# Designing a minibinder against 1,4-dihydroxy-2-naphthoyl-CoA hydrolase

The target is 1,4-dihydroxy-2-naphthoyl-CoA hydrolase from *Trichodesmium erythraeum*.

Target sequence: MSFYYRRIVHFQDTDAAGVVYFVNVLAICHEAYEASLAAFDINLKVFFSNQEIAIPIIHANVDFRRPMFCGDELTIELMPKTWGDDEFEISYQVFLKEVGKKWAARASTKHVCIHPQSKSRQKLSDEIRRWLLSFQTF

Starting binder sequence: GVARAAYFAAGGIPMLVRIRLNPKKLDFKNDDEDEDDVAISVDIEFDEETAEPLDPEHFEELAREIKPLYEELLEEIRQ

A model of the two together, with the target as the first chain:
Amino acid sequence: MSFYYRRIVHFQDTDAAGVVYFVNVLAICHEAYEASLAAFDINLKVFFSNQEIAIPIIHANVDFRRPMFCGDELTIELMPKTWGDDEFEISYQVFLKEVGKKWAARASTKHVCIHPQSKSRQKLSDEIRRWLLSFQTF
Amino acid sequence: GVARAAYFAAGGIPMLVRIRLNPKKLDFKNDDEDEDDVAISVDIEFDEETAEPLDPEHFEELAREIKPLYEELLEEIRQ
């Protein structure tokens, strides 16, 4: 079951041409990721300041089909693609309310779980595993 | 389409950026339902051994570093 995040395009999201710049799509998708964790009762302050576990992004992709302008109402659909013991991928589809059911942009990110100091891979916490499992349908 | 790859070291974090533009789709007037035929596709790869936790402020720095490459590709298409 997907997580949905509603977001209005802000002026600062757009470039000089008035269109959302592709890197800002990743920032918007990261907001959806944060919102999904919070909706699952994960304490974001603790999660992102943890000195023993970090989950950096090692790969990201963004595809654009349609321009998005300041004031547009977006729905971001977040769904994990795959995950393993120490990593997961998230897919995002971005929809414009006014345009209908076709995505305007899509993104994907690959996350790996590491020790922050050594950079060595480590297993995902039980908390993140439960979050990933929460997307499986009943 | 037109494609370019460049290496960056934004904020001390090395990355490989690949950008692909489809000139026929850049005016956004051709609404093709083929999901593989998008106007702009961007791929960013970080070296796992030097990867750092990203936060929202890193996206702003990333945007500044990549923008000249993107604008260079747009200028190339206009010629």
């Amino acid at each position: 079951m997907s997580f949905y995040y509603r977001r209005i395009v802000h002026f600062q999201d757009t470039d000089a041409a008035g269109v959302v710049y592709f890197v800002n799509v990743l920032a918007i998708c990261h907001e959806a990721y944060e919102a999904s964790l919070a909706a699952f009762d994960i304490n974001l302050k603790v999660f992102f300041s943890n000195q023993e576990i970090a989950i950096p992004i090692i790969h990201a992709n963004v595809d654009f089909r349609r321009p998005m302008f300041c004031g547009d109402e977006l729905t971001i659909e977040l769904m994990p693609k795959t995950w393993g013991d120490d990593e997961f991928e998230i897919s995002y589809q971005v929809f414009l309310k006014e345009v209908g059911k076709k995505w305007a942009a899509r993104a994907s990110t690959k996350h790996v779980c590491i020790h922050p100091q050594s950079k060595s891979r480590q297993k995902l916490s039980d908390e993140i595993r439960r979050w990933l499992l929460s997307f499986q349908t009943f | 389409g037109v494609a370019r790859a460049a290496y960056f070291a934004a904020g001390g974090i090395p990355m490989l950026v690949r950008i692909r533009l489809n000139p026929k789709k850049l005016d956004f007037k051709n609404d093709d339902e083929d999901e593989d035929d998008v106007a702009i596709s961007v791929d960013i790869e970080f070296d796992e051994e030097t990867a750092e936790p990203l936060d929202p402020e890193h996206f702003e720095e990333l945007a500044r570093e990549i923008k000249p490459l993107y604008e260079e590709l747009l200028e190339e298409i206009r010629q």

All structures and outcomes here are computed predictions, not experimental measurements.

## Trial 1

The starting binder, our first reference, takes three replacements: Ile40 to Tyr, Glu45 to Asn and Lys67 to Met. Strand residue Ile40 rests against target Phe64, Glu45 grazes target Ile58 and His59, and helical Lys67 contacts target Tyr21.

Predicted affinity falls. Tyr40 additionally reaches target Phe22, while Asn45 and Met67 keep the old contacts. The larger ring may fit poorly, but the contacts show no clear cause.

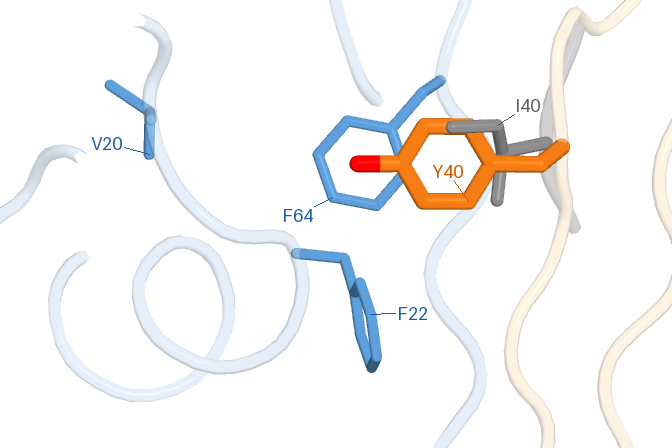
Ile40 to Tyr, with the old side chain gray, the new one orange, and target Val20, Phe22 and Phe64 blue. Throughout, dashed lines are the polar contacts of just the one model drawn; the text goes by what most predictions agree on, which may be fewer bonds.

## Trial 2

Ile40 to Tyr, beside target Phe64, now comes with Ile66 to Lys. Ile66 sits in the binder's helix and touches target Phe22.

The variant ranks far lower, and its placement is too uncertain to read contacts. Since Tyr40 also appears in the milder loss of trial 1, suspicion falls on Lys66, which would put a charge against an aromatic patch.

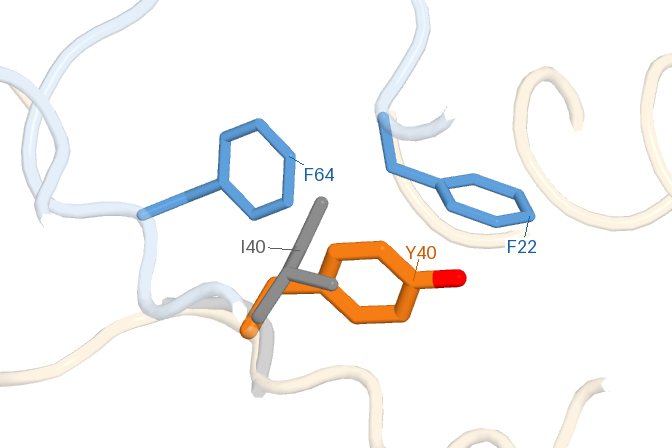
Ile40 to Tyr, with target Phe22 and Phe64.

## Trial 3

In a binder loop, Phe28 goes to Tyr and Asp31 to His. Phe28 lies across target Arg65, Arg66 and Pro67, and Asp31 forms a salt bridge with Arg66.

The pair is predicted to be neutral and is dropped. Tyr28 retains Arg66 and Pro67, while His31 touches and hydrogen-bonds to both arginines, perhaps offsetting the lost salt bridge.

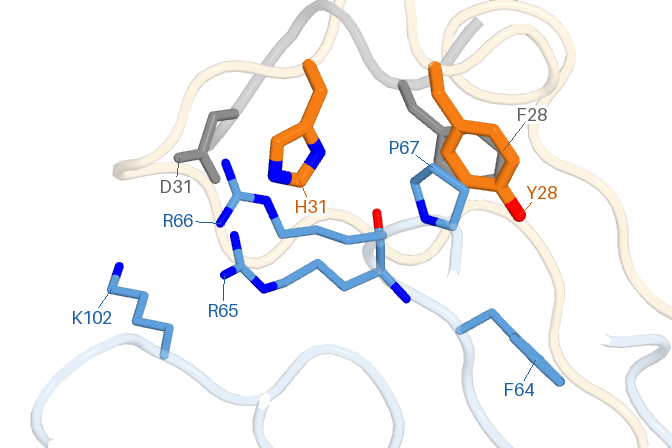
Phe28 to Tyr and Asp31 to His, near target Arg65, Arg66 and Pro67.

## Trial 4

Glu35 to Met changes a loop residue touching target Trp103, and Asp43 to Thr a strand residue hydrogen-bonded to target His59.

This is predicted to improve binding and becomes the reference. Met35 only brushes target Lys102, while Thr43 and binder Ser41 both hydrogen-bond to target Asn61. That polar network might help, though neither replacement is tested alone.

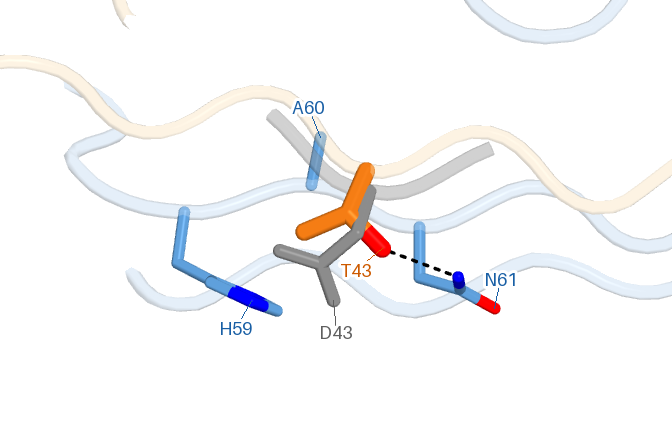
Asp43 to Thr, opposite target His59, Ala60 and Asn61.

## Trial 5

Ile44 to Leu and Phe46 to Trp both alter the strand. Their backbones pair with target Ala60 and Ile58, and the old side chains touch target Phe22 and Ile58, respectively.

The variant probably ranks lower, so the reference stands. The pairing survives, Leu44 shifts to target Leu26, and Trp46 adds target Ile57. Losing a β-branched residue, which suits strands, could outweigh the extra contact.

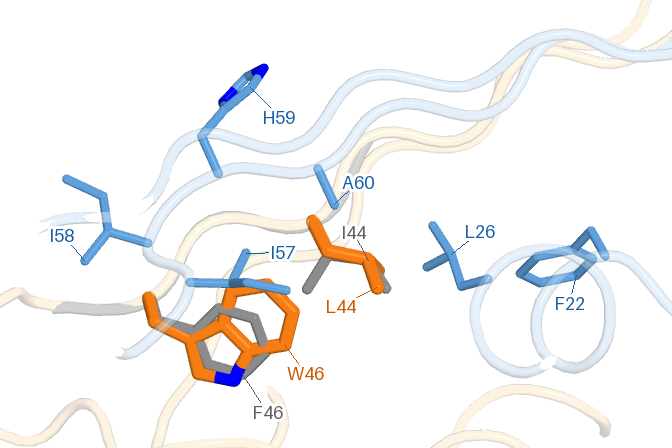
Ile44 to Leu and Phe46 to Trp, with target Phe22, Leu26, Ile57 and Ile58.

## Trial 6

Asp37 to Ser affects a loop contact with target Arg65, and Ala63 to Lys a helix contact with target Tyr21 and Val23.

Predicted affinity hardly moves, and neither is kept. Both new residues hold the same partners, and Lys63 adds a backbone hydrogen bond with Tyr21. Position 63 seems to have room for a long, flexible chain.

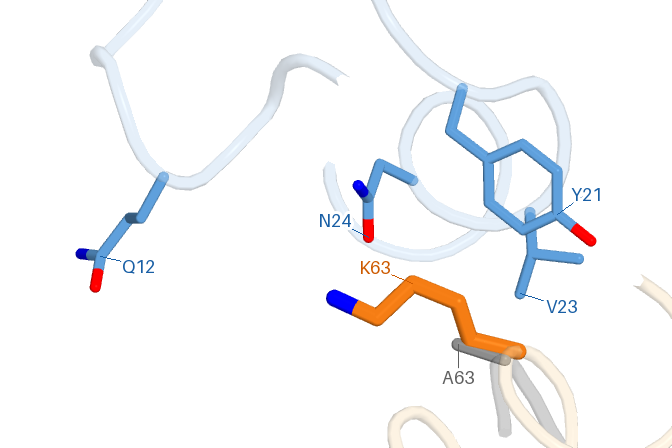
Ala63 to Lys, near target Tyr21, Val23 and Asn24.

## Trial 7

Next come Asp31 to Glu and Thr43 to Met. In the reference, Asp31 pairs with target Arg65 and Thr43 hydrogen-bonds to target Asn61.

The design is predicted to bind more weakly. Glu31 switches to target Arg66, Met43 leans on target His59, and binder residues 41 to 43 lose their hydrogen bonds to Asn61. Methionine cannot stand in for a hydroxyl, a plausible cause, though Glu31 may contribute.

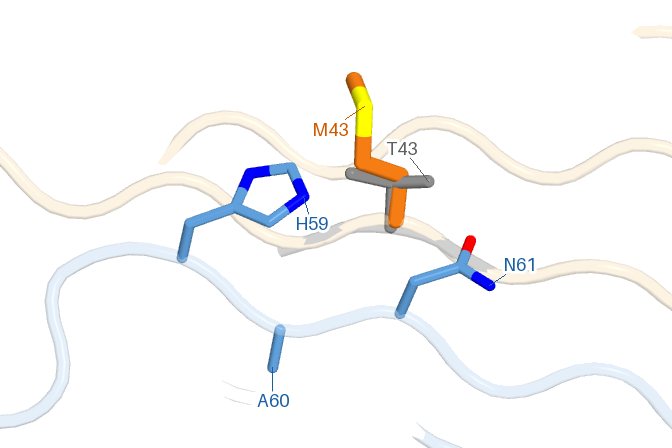
Thr43 to Met, with target His59, Ala60 and Asn61.

## Trial 8

The replacements are Phe28 to Met, Val38 to His and Phe46 to Val. Phe28 covers target Arg65 through Pro67, loop residue Val38 touches target Asp63 and Trp103, and Phe46 meets target Ile58.

Together they are predicted to impair binding. Met28 loses Arg65, His38 loses Trp103, and Val46 stays on Ile58. Removing two phenyl rings probably buries less surface, but the effects cannot be separated.

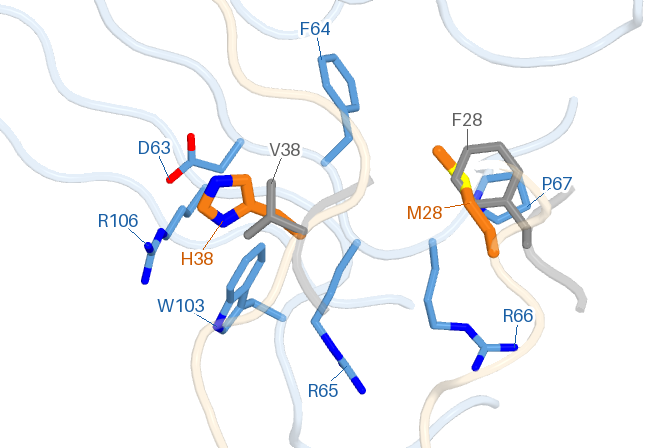
Phe28 to Met and Val38 to His, with target Asp63, Arg65, Arg66, Pro67 and Trp103.

## Trial 9

This trial combines Ser41 to Lys, Phe59 to Ile and Ala63 to Phe. Ser41 hydrogen-bonds to target Asn61 and Asp63. From the helix, Phe59 spans target Leu26, Ala27 and His30, and Ala63 meets target Tyr21 and Val23.

The set is predicted to be deleterious. Lys41 forms a salt bridge with Asp63 but approaches target Arg106, Ile59 keeps only Ala27, and Phe63 adds target Asn24. Charge repulsion and thinner helix packing are both reasonable suspects.

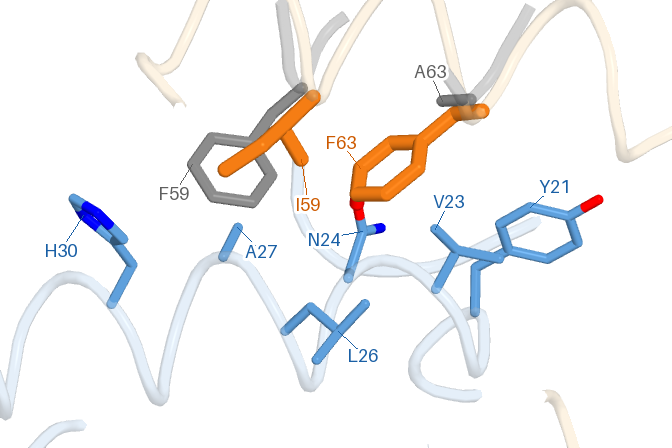
Ala63 to Phe and Phe59 to Ile, with target Tyr21, Val23, Asn24, Leu26, Ala27 and His30.

## Trial 10

Here Val38 goes to Pro, Val42 to Leu and Ala51 to Leu. Val38 contacts target Asp63 and Trp103, strand residue Val42 target Phe22, and loop residue Ala51 target Pro56 and Lys119.

Predicted affinity rises, and all three enter the reference. Leu42 extends to target Val23 and Val62, Leu51 adds target Ile58, and Pro38 keeps only Asp63. The leucines plausibly fill hydrophobic space and proline may stiffen the loop, but their individual shares are unknown.

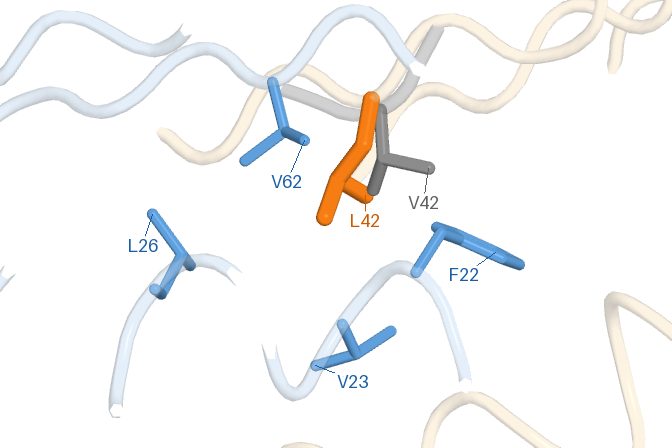
Val42 to Leu, among target Phe22, Val23, Leu26 and Val62.

## Trial 11

On the strand, Thr43 goes to Asp and Glu45 to Asp. Both old residues touch target His59, and Thr43 also hydrogen-bonds to target Asn61.

The variant ranks about level, leaving the reference in place. Asp43 keeps the bond to Asn61 and Asp45 makes one to His59, suggesting that various short polar side chains suit this face.

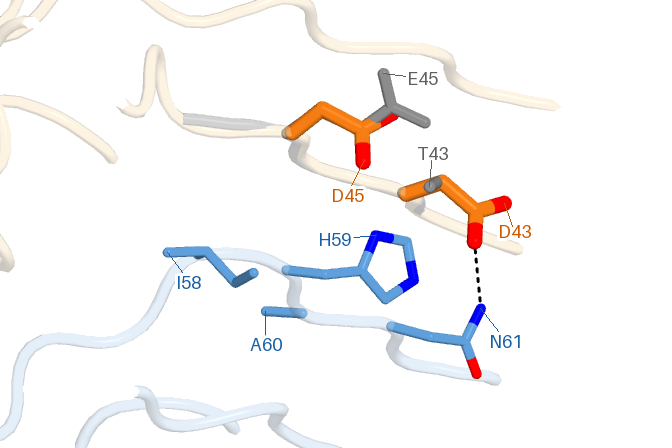
Thr43 to Asp and Glu45 to Asp, along target Ile58 through Asn61.

## Trial 12

Thr43 to Asp, facing target His59 and Asn61, is joined by Glu52 to Lys and Lys67 to Arg. Loop residue Glu52 forms a salt bridge with target Lys119, and Lys67 lies against target Tyr21.

Predicted binding is essentially unchanged, and none is retained. Asp43 bonds to His59, Lys52 loses the salt bridge, and Arg67 gains one with target Asp15 while keeping Tyr21. These changes may cancel, or each may matter little.

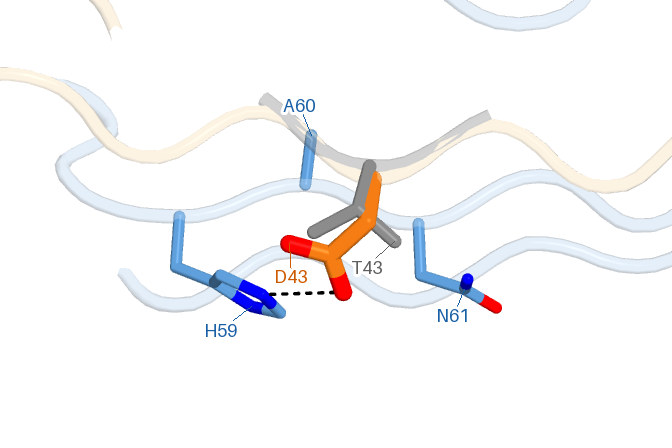
Thr43 to Asp, beside target His59, Ala60 and Asn61.

## Trial 13

Met35 to Asp is paired with Glu45 to Asp. In the current reference, Met35 touches target Arg65, Lys102 and Trp103, and Glu45 touches target His59.

The design ranks slightly higher and becomes the reference. Asp35 makes a backbone hydrogen bond with Arg65, and Asp45 hydrogen-bonds to His59. Aspartate may suit the basic surroundings of position 35, but charge alone is a doubtful explanation, since trial 4 ranks higher despite removing an acid there.

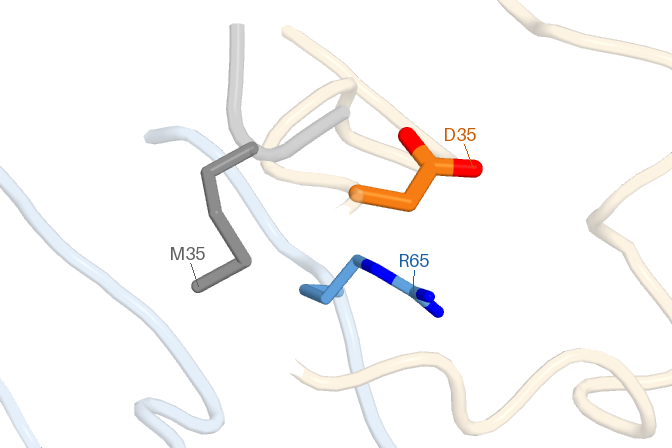
Met35 to Asp near target Arg65, with the old binder overlaid on the new pose.

## Trial 14

The replacements are Lys25 to Arg, Thr43 to Asp and Leu62 to Met. Loop residue Lys25 sits near target Arg65, Thr43 bonds to target Asn61, and helical Leu62 skims target Val23.

The combination is predicted to be neutral and is not adopted. Arg25 leaves like charges close together, Asp43 keeps Asn61, and Met62 makes only glancing contacts. With Asp43 repeatedly tolerated, threonine itself seems unlikely to be essential.

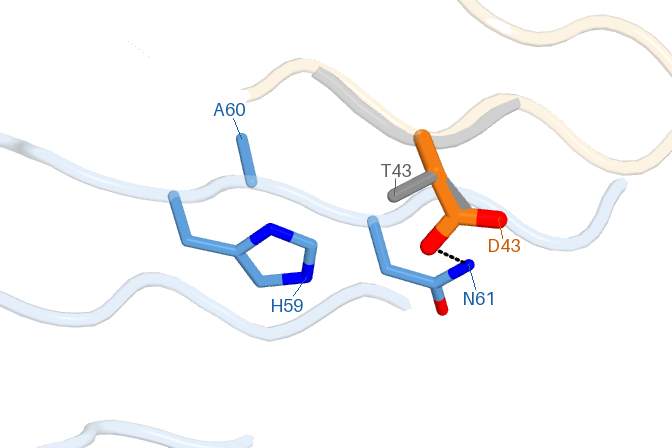
Thr43 to Asp, across from target His59, Ala60 and Asn61.

## What this target wants

The best design comes from trial 13 and ranks far higher than the start. Its net replacements are Glu35 to Asp, Val38 to Pro, Val42 to Leu, Asp43 to Thr, Glu45 to Asp and Ala51 to Leu.

Final binder sequence: GVARAAYFAAGGIPMLVRIRLNPKKLDFKNDDEDDDDPAISLTIDFDEETLEPLDPEHFEELAREIKPLYEELLEEIRQ

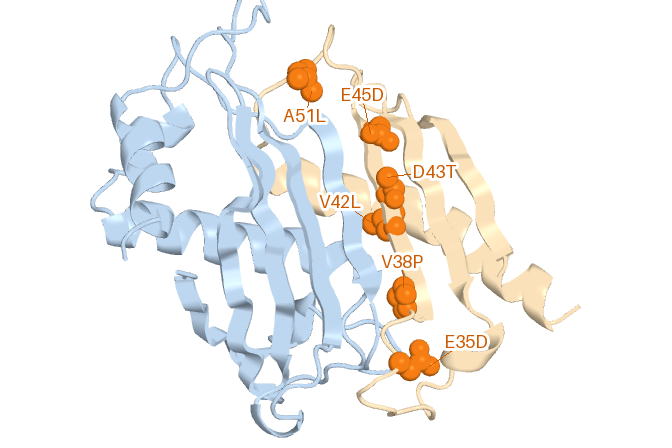
The final complex, with the target pale blue, the binder pale orange, and side chains that differ from the start as orange spheres.

The predictions favor a binder strand, residues 39 to 46, whose backbone pairs with target Ile58, Ala60, Val62 and Phe64. Side-chain preferences are inferences, because every trial changes several residues. One face of the strand favors hydrophobic Ile40, Leu42, Ile44 and Phe46. The other favors short polar residues at 41, 43 and 45, which hydrogen-bond to target Asp63, Asn61 and His59.

In the binder's helix, the predictions favor keeping Phe59 against target Leu26, Ala27 and His30, and Ile66 and Tyr70 by target Phe22 and Val23. In its loops, they favor Leu51 on target Pro56 and Ile58, and an aromatic residue at 28 with acidic neighbors near target Arg65, Arg66 and Lys102.

They disfavor combinations with tyrosine at binder position 40, lysine at 41, methionine at 43, or smaller side chains in place of Phe28, Phe46 and Phe59. The largest predicted loss comes from placing Tyr40 and Lys66 together beside target Phe22.